# A nanobody against a DUF1330 domain-containing protein

The target, a DUF1330 domain-containing protein from an unclassified Sphingobium: MTIYIVSAMDKHDERLYAEYEADAHATFAGHDDIEILAISDHVRAIEGEPPGQRMVLIRAADEAAFDRWYHSPAYQAAKAKRLAASHARFTVMLD

The starting binder, a 113-residue nanobody: QVQLQESGGGLVQPGGSLRLSCAASGTVKLQSTWGWYRQAPGKERELVASIVFAAITKYAESVEGRFTISRDNVKNTLYLQMNSLKPEDTAMYYCRDEDTDSWGQGTQVTVSS

Here is the predicted structure of the unmutated complex.
């Protein structure tokens, strides 16, 4: 069953975050069942407060597809850079 | 499959500018590398510029500072702004979506002295 992952964060090291993005790009090879639907650094609240400076929307074919990519050694190595370069507000699954 | 169609090529004098467009028939994934390649007669096809995640760009050394790649996700269109054109930029320019390995038909750019 298709699921969605929503992430919100504040970047505080733009250069290191860019390194993360380059590393993360390579990790999508062989994971055709994961798609990034949106990325924005210009989050605007319609109601309430913006949850973070940057948001990412991901679609996965199912939870297992997301788990295989997310817990892959390559993505976990890239993730270390993201966590060092940003303050995570949340990463949540909509199932 | 995404279909790609290039436009905007032509004949221009050295120092001139052109803007190439690549219209896609549907969405090109943000995680896919979407880019411009060129091939001059008797030479191998080479990467000119590419974009990933709408913001991560790469340029061939020979065009850096003169060419700018961008994409419009509403129009499903990739652009190449080419400034300060030189005779060595003369080539057939192709658009490619790496995720689907899709190529356009090409658009000719000719820079004549």
């Amino acid at each position: 069953m298709t699921i969605y992952i929503v992430s919100a964060m504040d970047k505080h090291d733009e250069r290191l975050y860019a390194e993360y993005e380059a590393d993360a790009h390579a990790t999508f090879a062989g994971h055709d069942d994961i798609e990034i639907l949106a990325i924005s650094d210009h989050v605007r609240a319609i109601e309430g407060e913006p949850p973070g400076q940057r948001m990412v929307l991901i679609r996965a074919a199912d939870e297992a597809a997301f788990d295989r990519w997310y817990h892959s050694p390559a993505y976990q190595a890239a993730k270390a850079k993201r966590l060092a370069a940003s303050h995570a507000r949340f990463t949540v699954m909509l199932d | 499959q995404v279909q790609l169609q290039e436009s905007g090529g032509g004949l221009v004098q050295p120092g001139g500018s052109l803007r190439l467009s690549c219209a896609a028939s549907g969405t090109v994934k943000l995680q896919s590398t979407w880019g411009w390649y060129r091939q001059a007669p008797g030479k191998e096809r080479e990467l000119v510029a590419s974009i990933v995640f709408a913001a991560i760009t790469k340029y061939a050394e020979s065009v850096e500072g003169r060419f700018t790649i961008s994409r419009d996700n509403v129009k499903n269109t990739l652009y190449l702004q080419m400034n300060s054109l030189k005779p060595e930029d003369t080539a057939m320019y192709y658009c490619r979506d790496e995720d689907t390995d899709s190529w356009g038909q090409g658009t000719q750019v000719t820079v004549s002295s």

Residues are numbered sequentially along each chain, not by an antibody scheme. The site on the target combined a helical face, including E21, H25 and F28, with a largely hydrophobic strand running from I34 to I39. Acidic D32 lay in the loop between them.

In the starting binder's CDR1, K29 rested against target E35, and L30 against target I36 and A38. Binder Q31 touched target F28, made a backbone hydrogen bond to H25 and hydrogen-bonded to the backbone of I34 and I36. Binder T33 also hydrogen-bonded to target H25. In CDR2, V52 met target H25, I56 met target E21, and F53 spanned target E21, H25, F28, I36 and I39. In CDR3, D99 lay near target D32. All structures and binding effects here were model predictions, so experiments might show otherwise.

1. With I56L, predicted binding came out stronger than for the starting design. Isoleucine at this CDR2 position had reached only target E21, whereas leucine lay against A18, E21 and A22. The two side chains are the same size, but leucine branches farther from the backbone, which probably let it settle over the small alanines of the helix. This mutant became the parent, the best design so far and the base for further swaps.

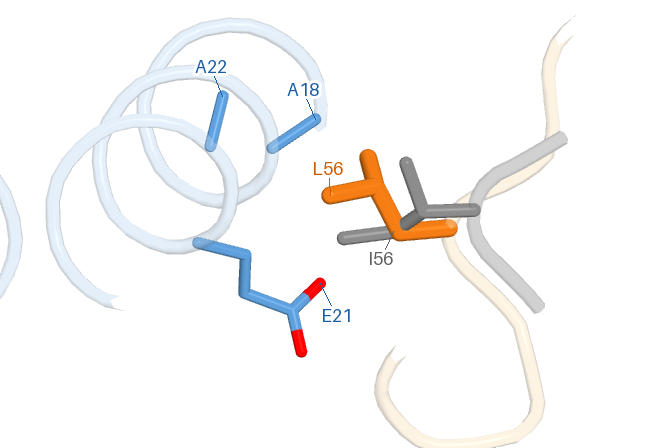
Binder swap I56L beside target A18, E21 and A22, with the old side chain gray, the new one orange and target residues blue. Only one of the repeated predictions is pictured each time, with dashes for its possible hydrogen bonds; the description keeps to bonds found in a majority of the models.

2. The model indicated that T33V with D99K strengthened the interface. Valine gave up threonine's hydrogen bond and only grazed target H25. Binder D99 had no lasting contact in the parent, while lysine formed a salt bridge with target D32. Binder L30 also gained contact with target I39, and binder Q31 with target E35 and I36. Pairing opposite charges was a plausible source of the gain, though neither swap was tested alone. Both were carried forward.

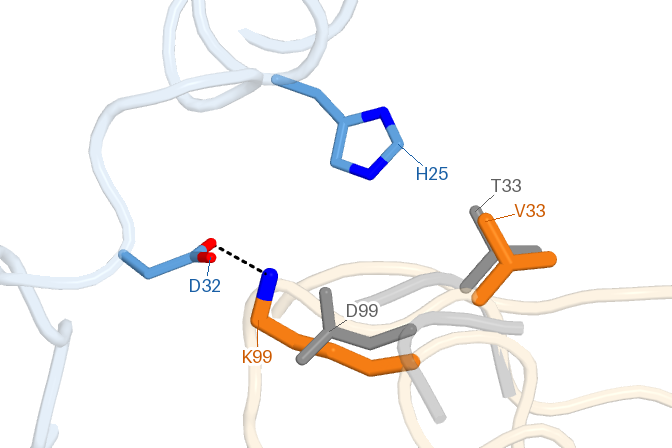
Binder swaps T33V and D99K with target H25 and D32.

3. If A54N and L56V were adopted, the prediction ran, the parent would remain the better binder. Alanine had sat against target I39, which the polar asparagine hardly reached. Valine, shorter than leucine, lost its hold on target E21 and A22. CDR2 thus seemed to loosen on both strand and helix, and neither swap was kept.

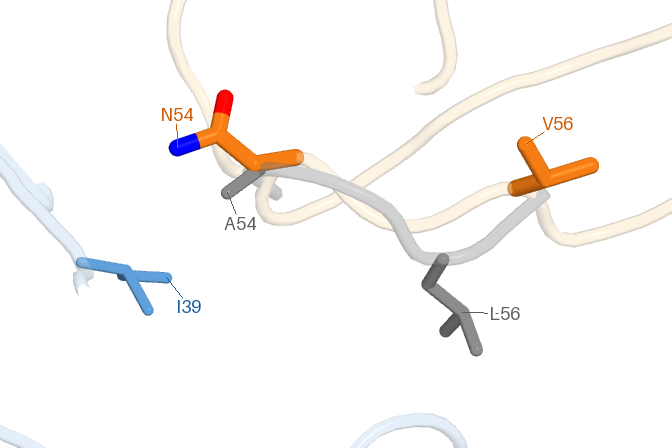
Binder swaps L56V and A54N with target I39, the old binder laid onto the new pose.

4. With L30I and F53L, computed binding was weaker than the parent's. Isoleucine kept target I36 and A38 but lost I39. Leucine at binder position 53 kept target E21 and I39 but gave up H25, F28 and I36, suggesting that it could not cover as much surface as the flat aromatic ring. The parent stayed.

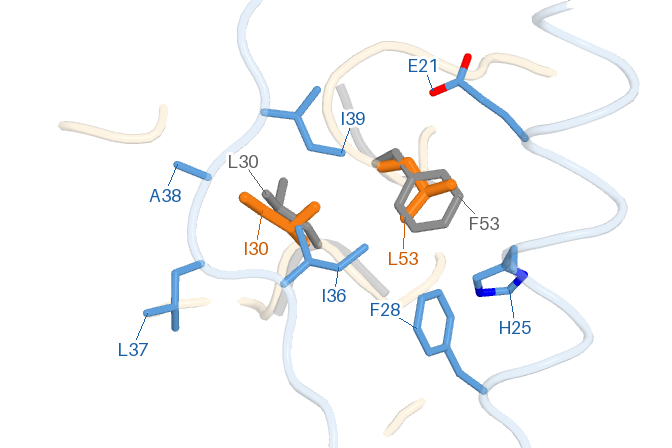
Binder swaps F53L and L30I with target E21, H25, F28 and I36 to I39.

5. According to the model, Q31Y with L56F greatly weakened the interface. The mutant could not be placed reliably, so its contacts were unknown. In the parent, binder Q31 had hydrogen-bonded to the backbone of target I34 and I36, and binder L56 had covered target E21 and A22. Tyrosine lacks glutamine's amide, and either new ring might have crowded the site. Both swaps were dropped.

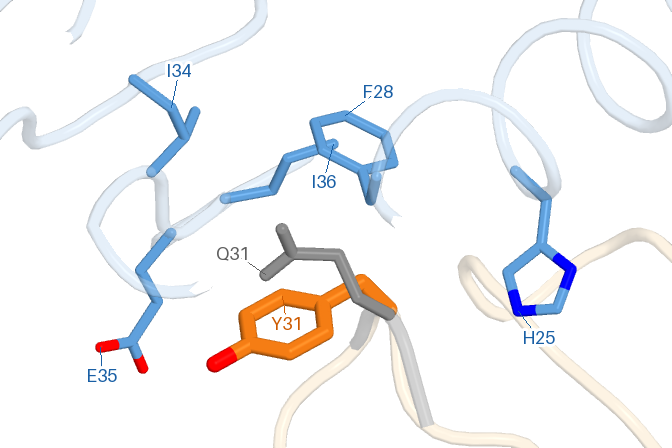
Binder swap Q31Y with target H25, F28 and I34 to I36, the mutant laid onto the parent's pose.

6. Set against a mutant carrying V33R and F53L, the parent was expected to bind better, and it was retained. Arginine, like valine, merely brushed target H25, adding a charge with no evident partner. Leucine held target E21, H25 and I39 but again missed F28 and I36. That repeated loss pointed to a role for the ring, although F53L never appeared alone.

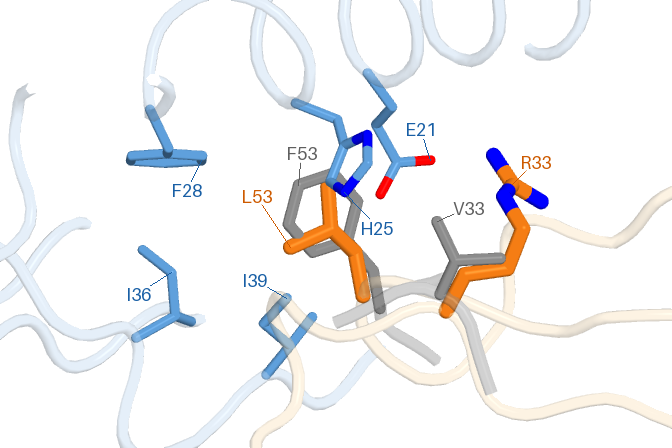
Binder swaps F53L and V33R with target E21, H25, F28, I36 and I39.

7. With K29R and L56T, modelled binding fell below the parent's. Arginine kept lysine's contact with target E35 and added a salt bridge to it, plus hydrogen bonds to the backbone of D32 and I34. Threonine traded leucine's packing against target E21 and A22 for a hydrogen bond to E21. Binder V33 and F53 gained contact with target H25 and A24 respectively, while binder Q31 lost its packing against target E35 and I36. Polar bonds must compete with water, so the new ones may not have repaid the lost packing. The parent stayed.

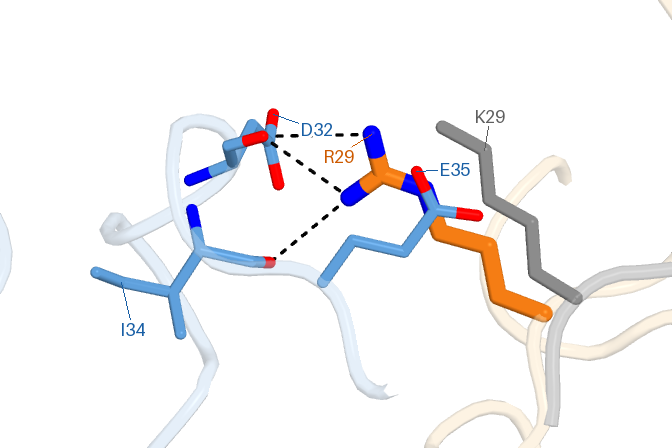
Binder swap K29R with target D32, I34 and E35.

8. The model predicted that F53S weakened the interface severely. Phenylalanine had linked target E21, H25 and F28 on the helix with I36 and I39 on the strand, and with serine no trustworthy bound arrangement emerged. Because this swap came alone, the loss could be assigned to binder position 53, where a small polar side chain presumably left the hydrophobic patch unfilled. It was discarded.

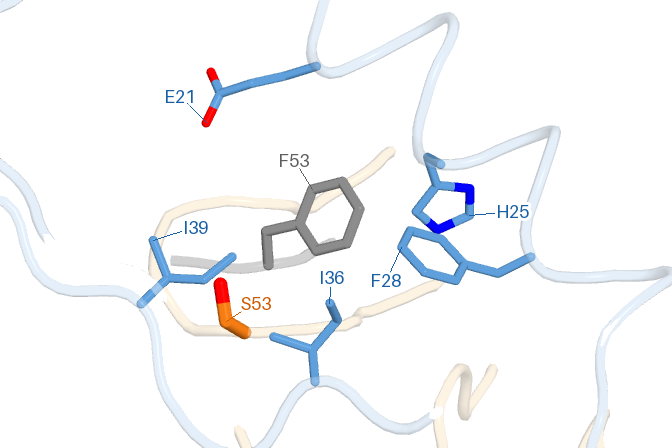
Binder swap F53S with target E21, H25, F28, I36 and I39.

9. Had F53Y and L56F gone ahead, the parent would have been by far the better predicted binder. The mutant's position on the target was too uncertain for contacts to be read. Tyrosine added a hydroxyl to a ring that had lain among target F28, I36 and I39, and phenylalanine added bulk where leucine had met the helix. Either could have spoiled the fit, and neither was kept.

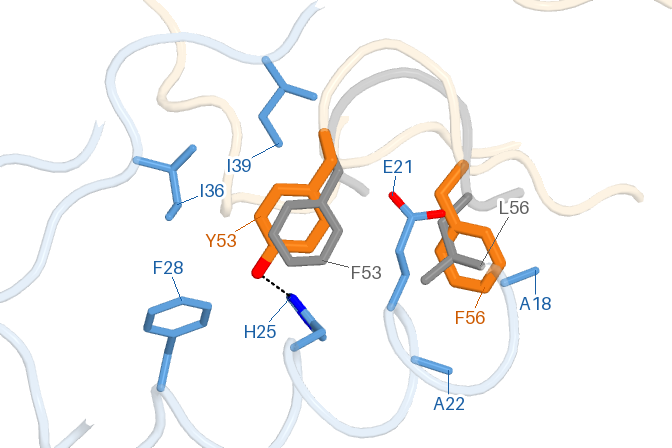
Binder swaps F53Y and L56F with target A18, E21, A22, H25, F28, I36 and I39.

10. With L30F and V33I, predicted binding came out about equal to the parent's. Phenylalanine kept leucine's contacts with target I36, A38 and I39 and added L37, while isoleucine pressed against target H25, which valine had only skimmed. There seemed to be room for these larger hydrophobic groups, but the extra contact brought no clear benefit. The parent was unchanged.

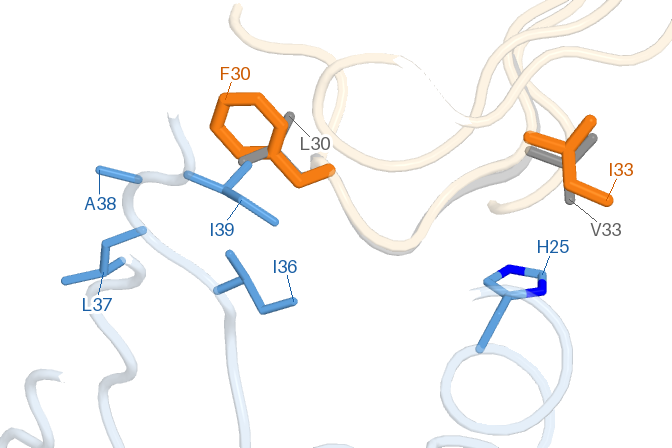
Binder swaps L30F and V33I with target H25 and I36 to I39.

11. In the model, K29P weakened the interface sharply. Lysine had lain along target E35, whereas proline made no persistent contact. That lost contact seemed small for so large an effect. Proline also removed a positive charge near an acidic surface, and its rigid backbone may have strained CDR1. The swap was not kept.

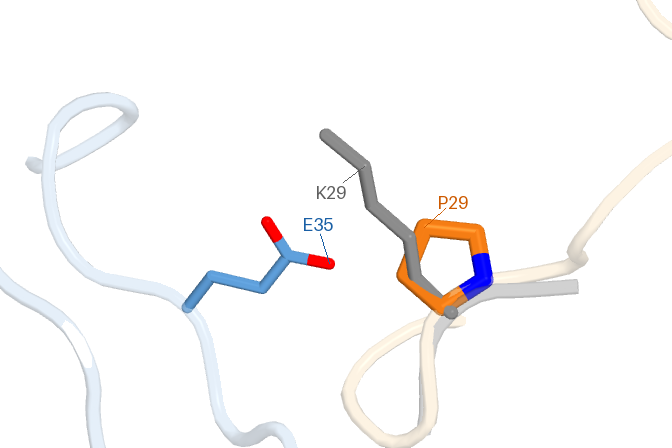
Binder swap K29P with target E35.

12. Once A54V and T100S went in, the parent was predicted to be outperformed. Valine met target I39, as alanine had, and neither threonine nor serine at CDR3 position 100 engaged the target steadily. Binder F53 even lost its contact with target I36. Valine may have covered I39 more fully, but the contacts did not explain the gain or say which swap supplied it. This mutant became the parent.

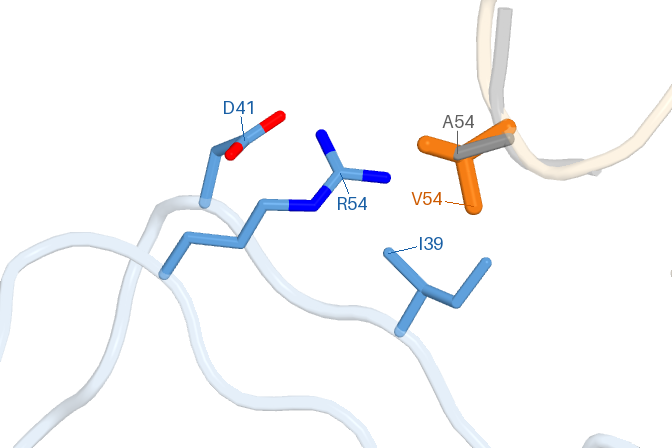
Binder swap A54V with target I39, D41 and R54.

13. With L30M and F53Y, computed binding was far weaker than the new parent's. Methionine kept target I36 but lost A38 and I39. Tyrosine touched target H25, I36 and I39 but left E21 and F28. Binder K29 also came away from target E35, and binder Q31 lost target F28 and its backbone hydrogen bond to H25. Such scattered losses suggested that the binder sat differently across the site. Both swaps were dropped.

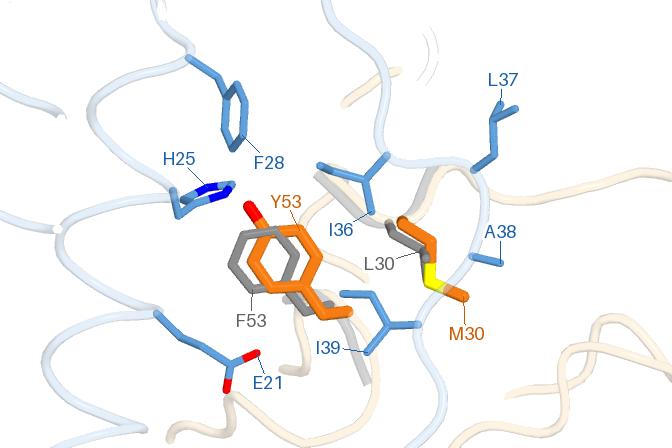
Binder swaps F53Y and L30M with target E21, H25, F28 and I36 to I39.

14. The model had K29E with L56I weakening the interface by a wide margin. It gave no dependable placement for the mutant. Glutamate put a negative charge where lysine had met target E35, making repulsion plausible. L56I reversed the earlier favorable swap, removing the leucine that covered target A18, E21 and A22. Both may have contributed, and the parent stayed.

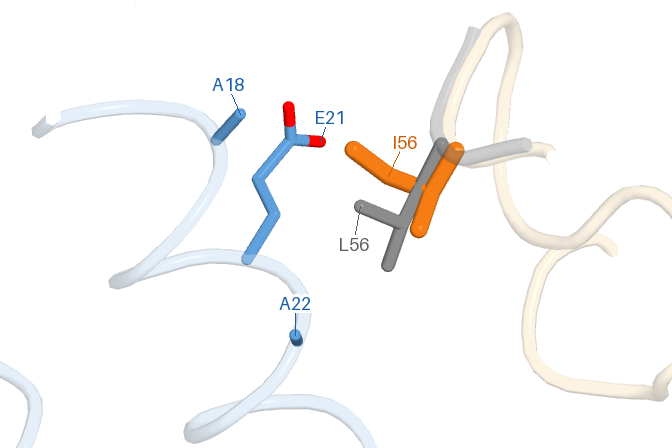
Binder swap L56I with target A18, E21 and A22.

15. When L30I was made alone, the parent remained the better predicted binder and was kept. Isoleucine touched the same target residues as leucine, I36, A38 and I39. Binder F53 regained target I36, but binder Q31 lost its packing against target F28 and I36. Branching next to the backbone may have disturbed this neighbor, though the earlier mutant carrying L30I had shown no such loss.

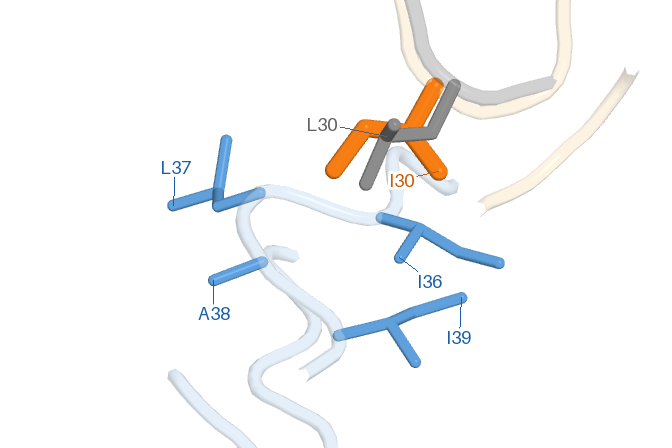
Binder swap L30I with target I36, L37, A38 and I39.

16. With L30F and V52E, modelled binding fell far below the parent's. No reliable complex emerged. Binder L30 had rested on the target strand, and binder V52 against target H25. Since L30F had been tolerated alongside V33I in an earlier parent, suspicion fell on glutamate, whose charge would be costly to bury, but V52E was never isolated. Neither swap was carried forward.

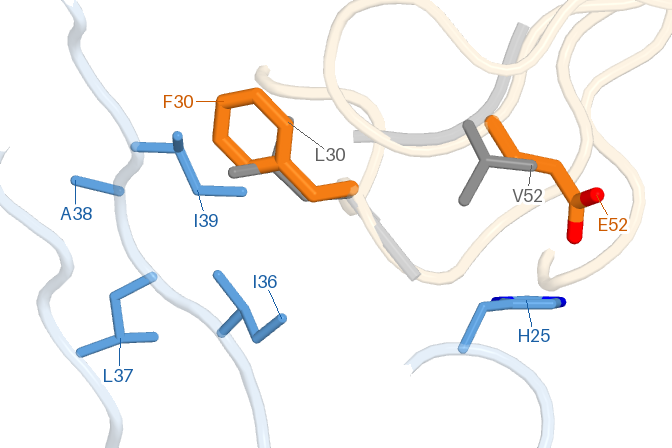
Binder swaps L30F and V52E with target H25 and I36 to I39.

17. The model indicated that L30I with L56F weakened the interface greatly. Isoleucine added target L37 to leucine's contacts, and phenylalanine still met target A18, E21 and A22. Binder V33 and F53 gained target H25 and I36 respectively, while binder K29 lost target E35. These contacts did not account for so large a drop. L30I had hurt on its own, and every mutant containing L56F had fared far worse, hinting that the ring fitted poorly. The parent stayed.

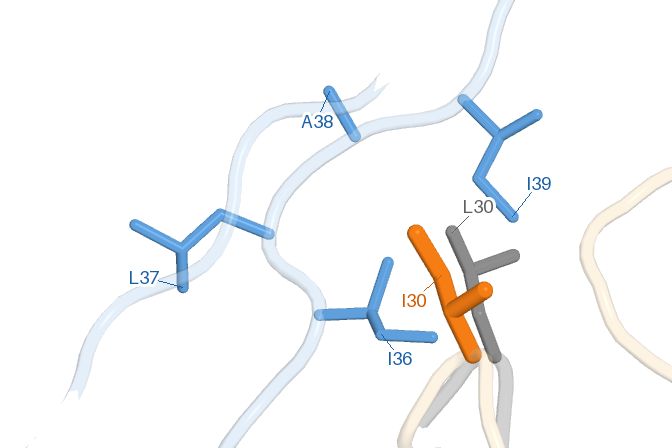
Binder swap L30I beside target I36 to I39.

The best design overall was mutant 12, which carried T33V, A54V, L at position 56 from I56L, D99K and T100S. It was predicted to bind far better than the start, and its interface was modelled with confidence.

Its sequence: QVQLQESGGGLVQPGGSLRLSCAASGTVKLQSVWGWYRQAPGKERELVASIVFVALTKYAESVEGRFTISRDNVKNTLYLQMNSLKPEDTAMYYCRDEKSDSWGQGTQVTVSS

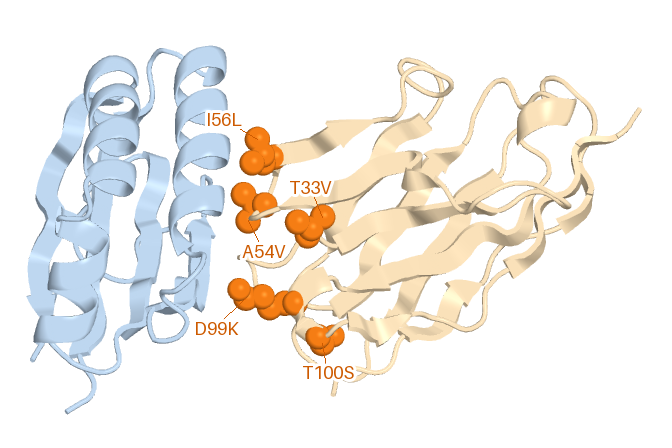
The whole final complex, with the target pale blue, the binder pale orange and side chains that differ from the start as orange spheres.

For this target, the predictions favored well-fitted hydrophobic packing across helix and strand. At the center was binder F53, an aromatic ring against target E21, H25, F28 and I39. Around it they favored leucine at binder position 56 for target A18, E21 and A22, and leucine at 30 for target I36, A38 and I39, with phenylalanine at 30 tolerated in one pairing. The best design also placed the binder's compact V52 and V54 against target H25 and I39, kept its Q31 hydrogen-bonded to the strand backbone, and set its K29 and K99 beside the target's acidic E35 and D32.

Single swaps in the binder argued against serine at 53, proline at 29 and isoleucine at 30 or 56. Paired swaps argued, less directly, against leucine or tyrosine at 53, aromatic rings at 31 or 56, shorter side chains at 56, and negative charge at 29 or 52. Added contacts were no guarantee of stronger predicted binding, which seemed to depend more on matching the shape and charge of the site.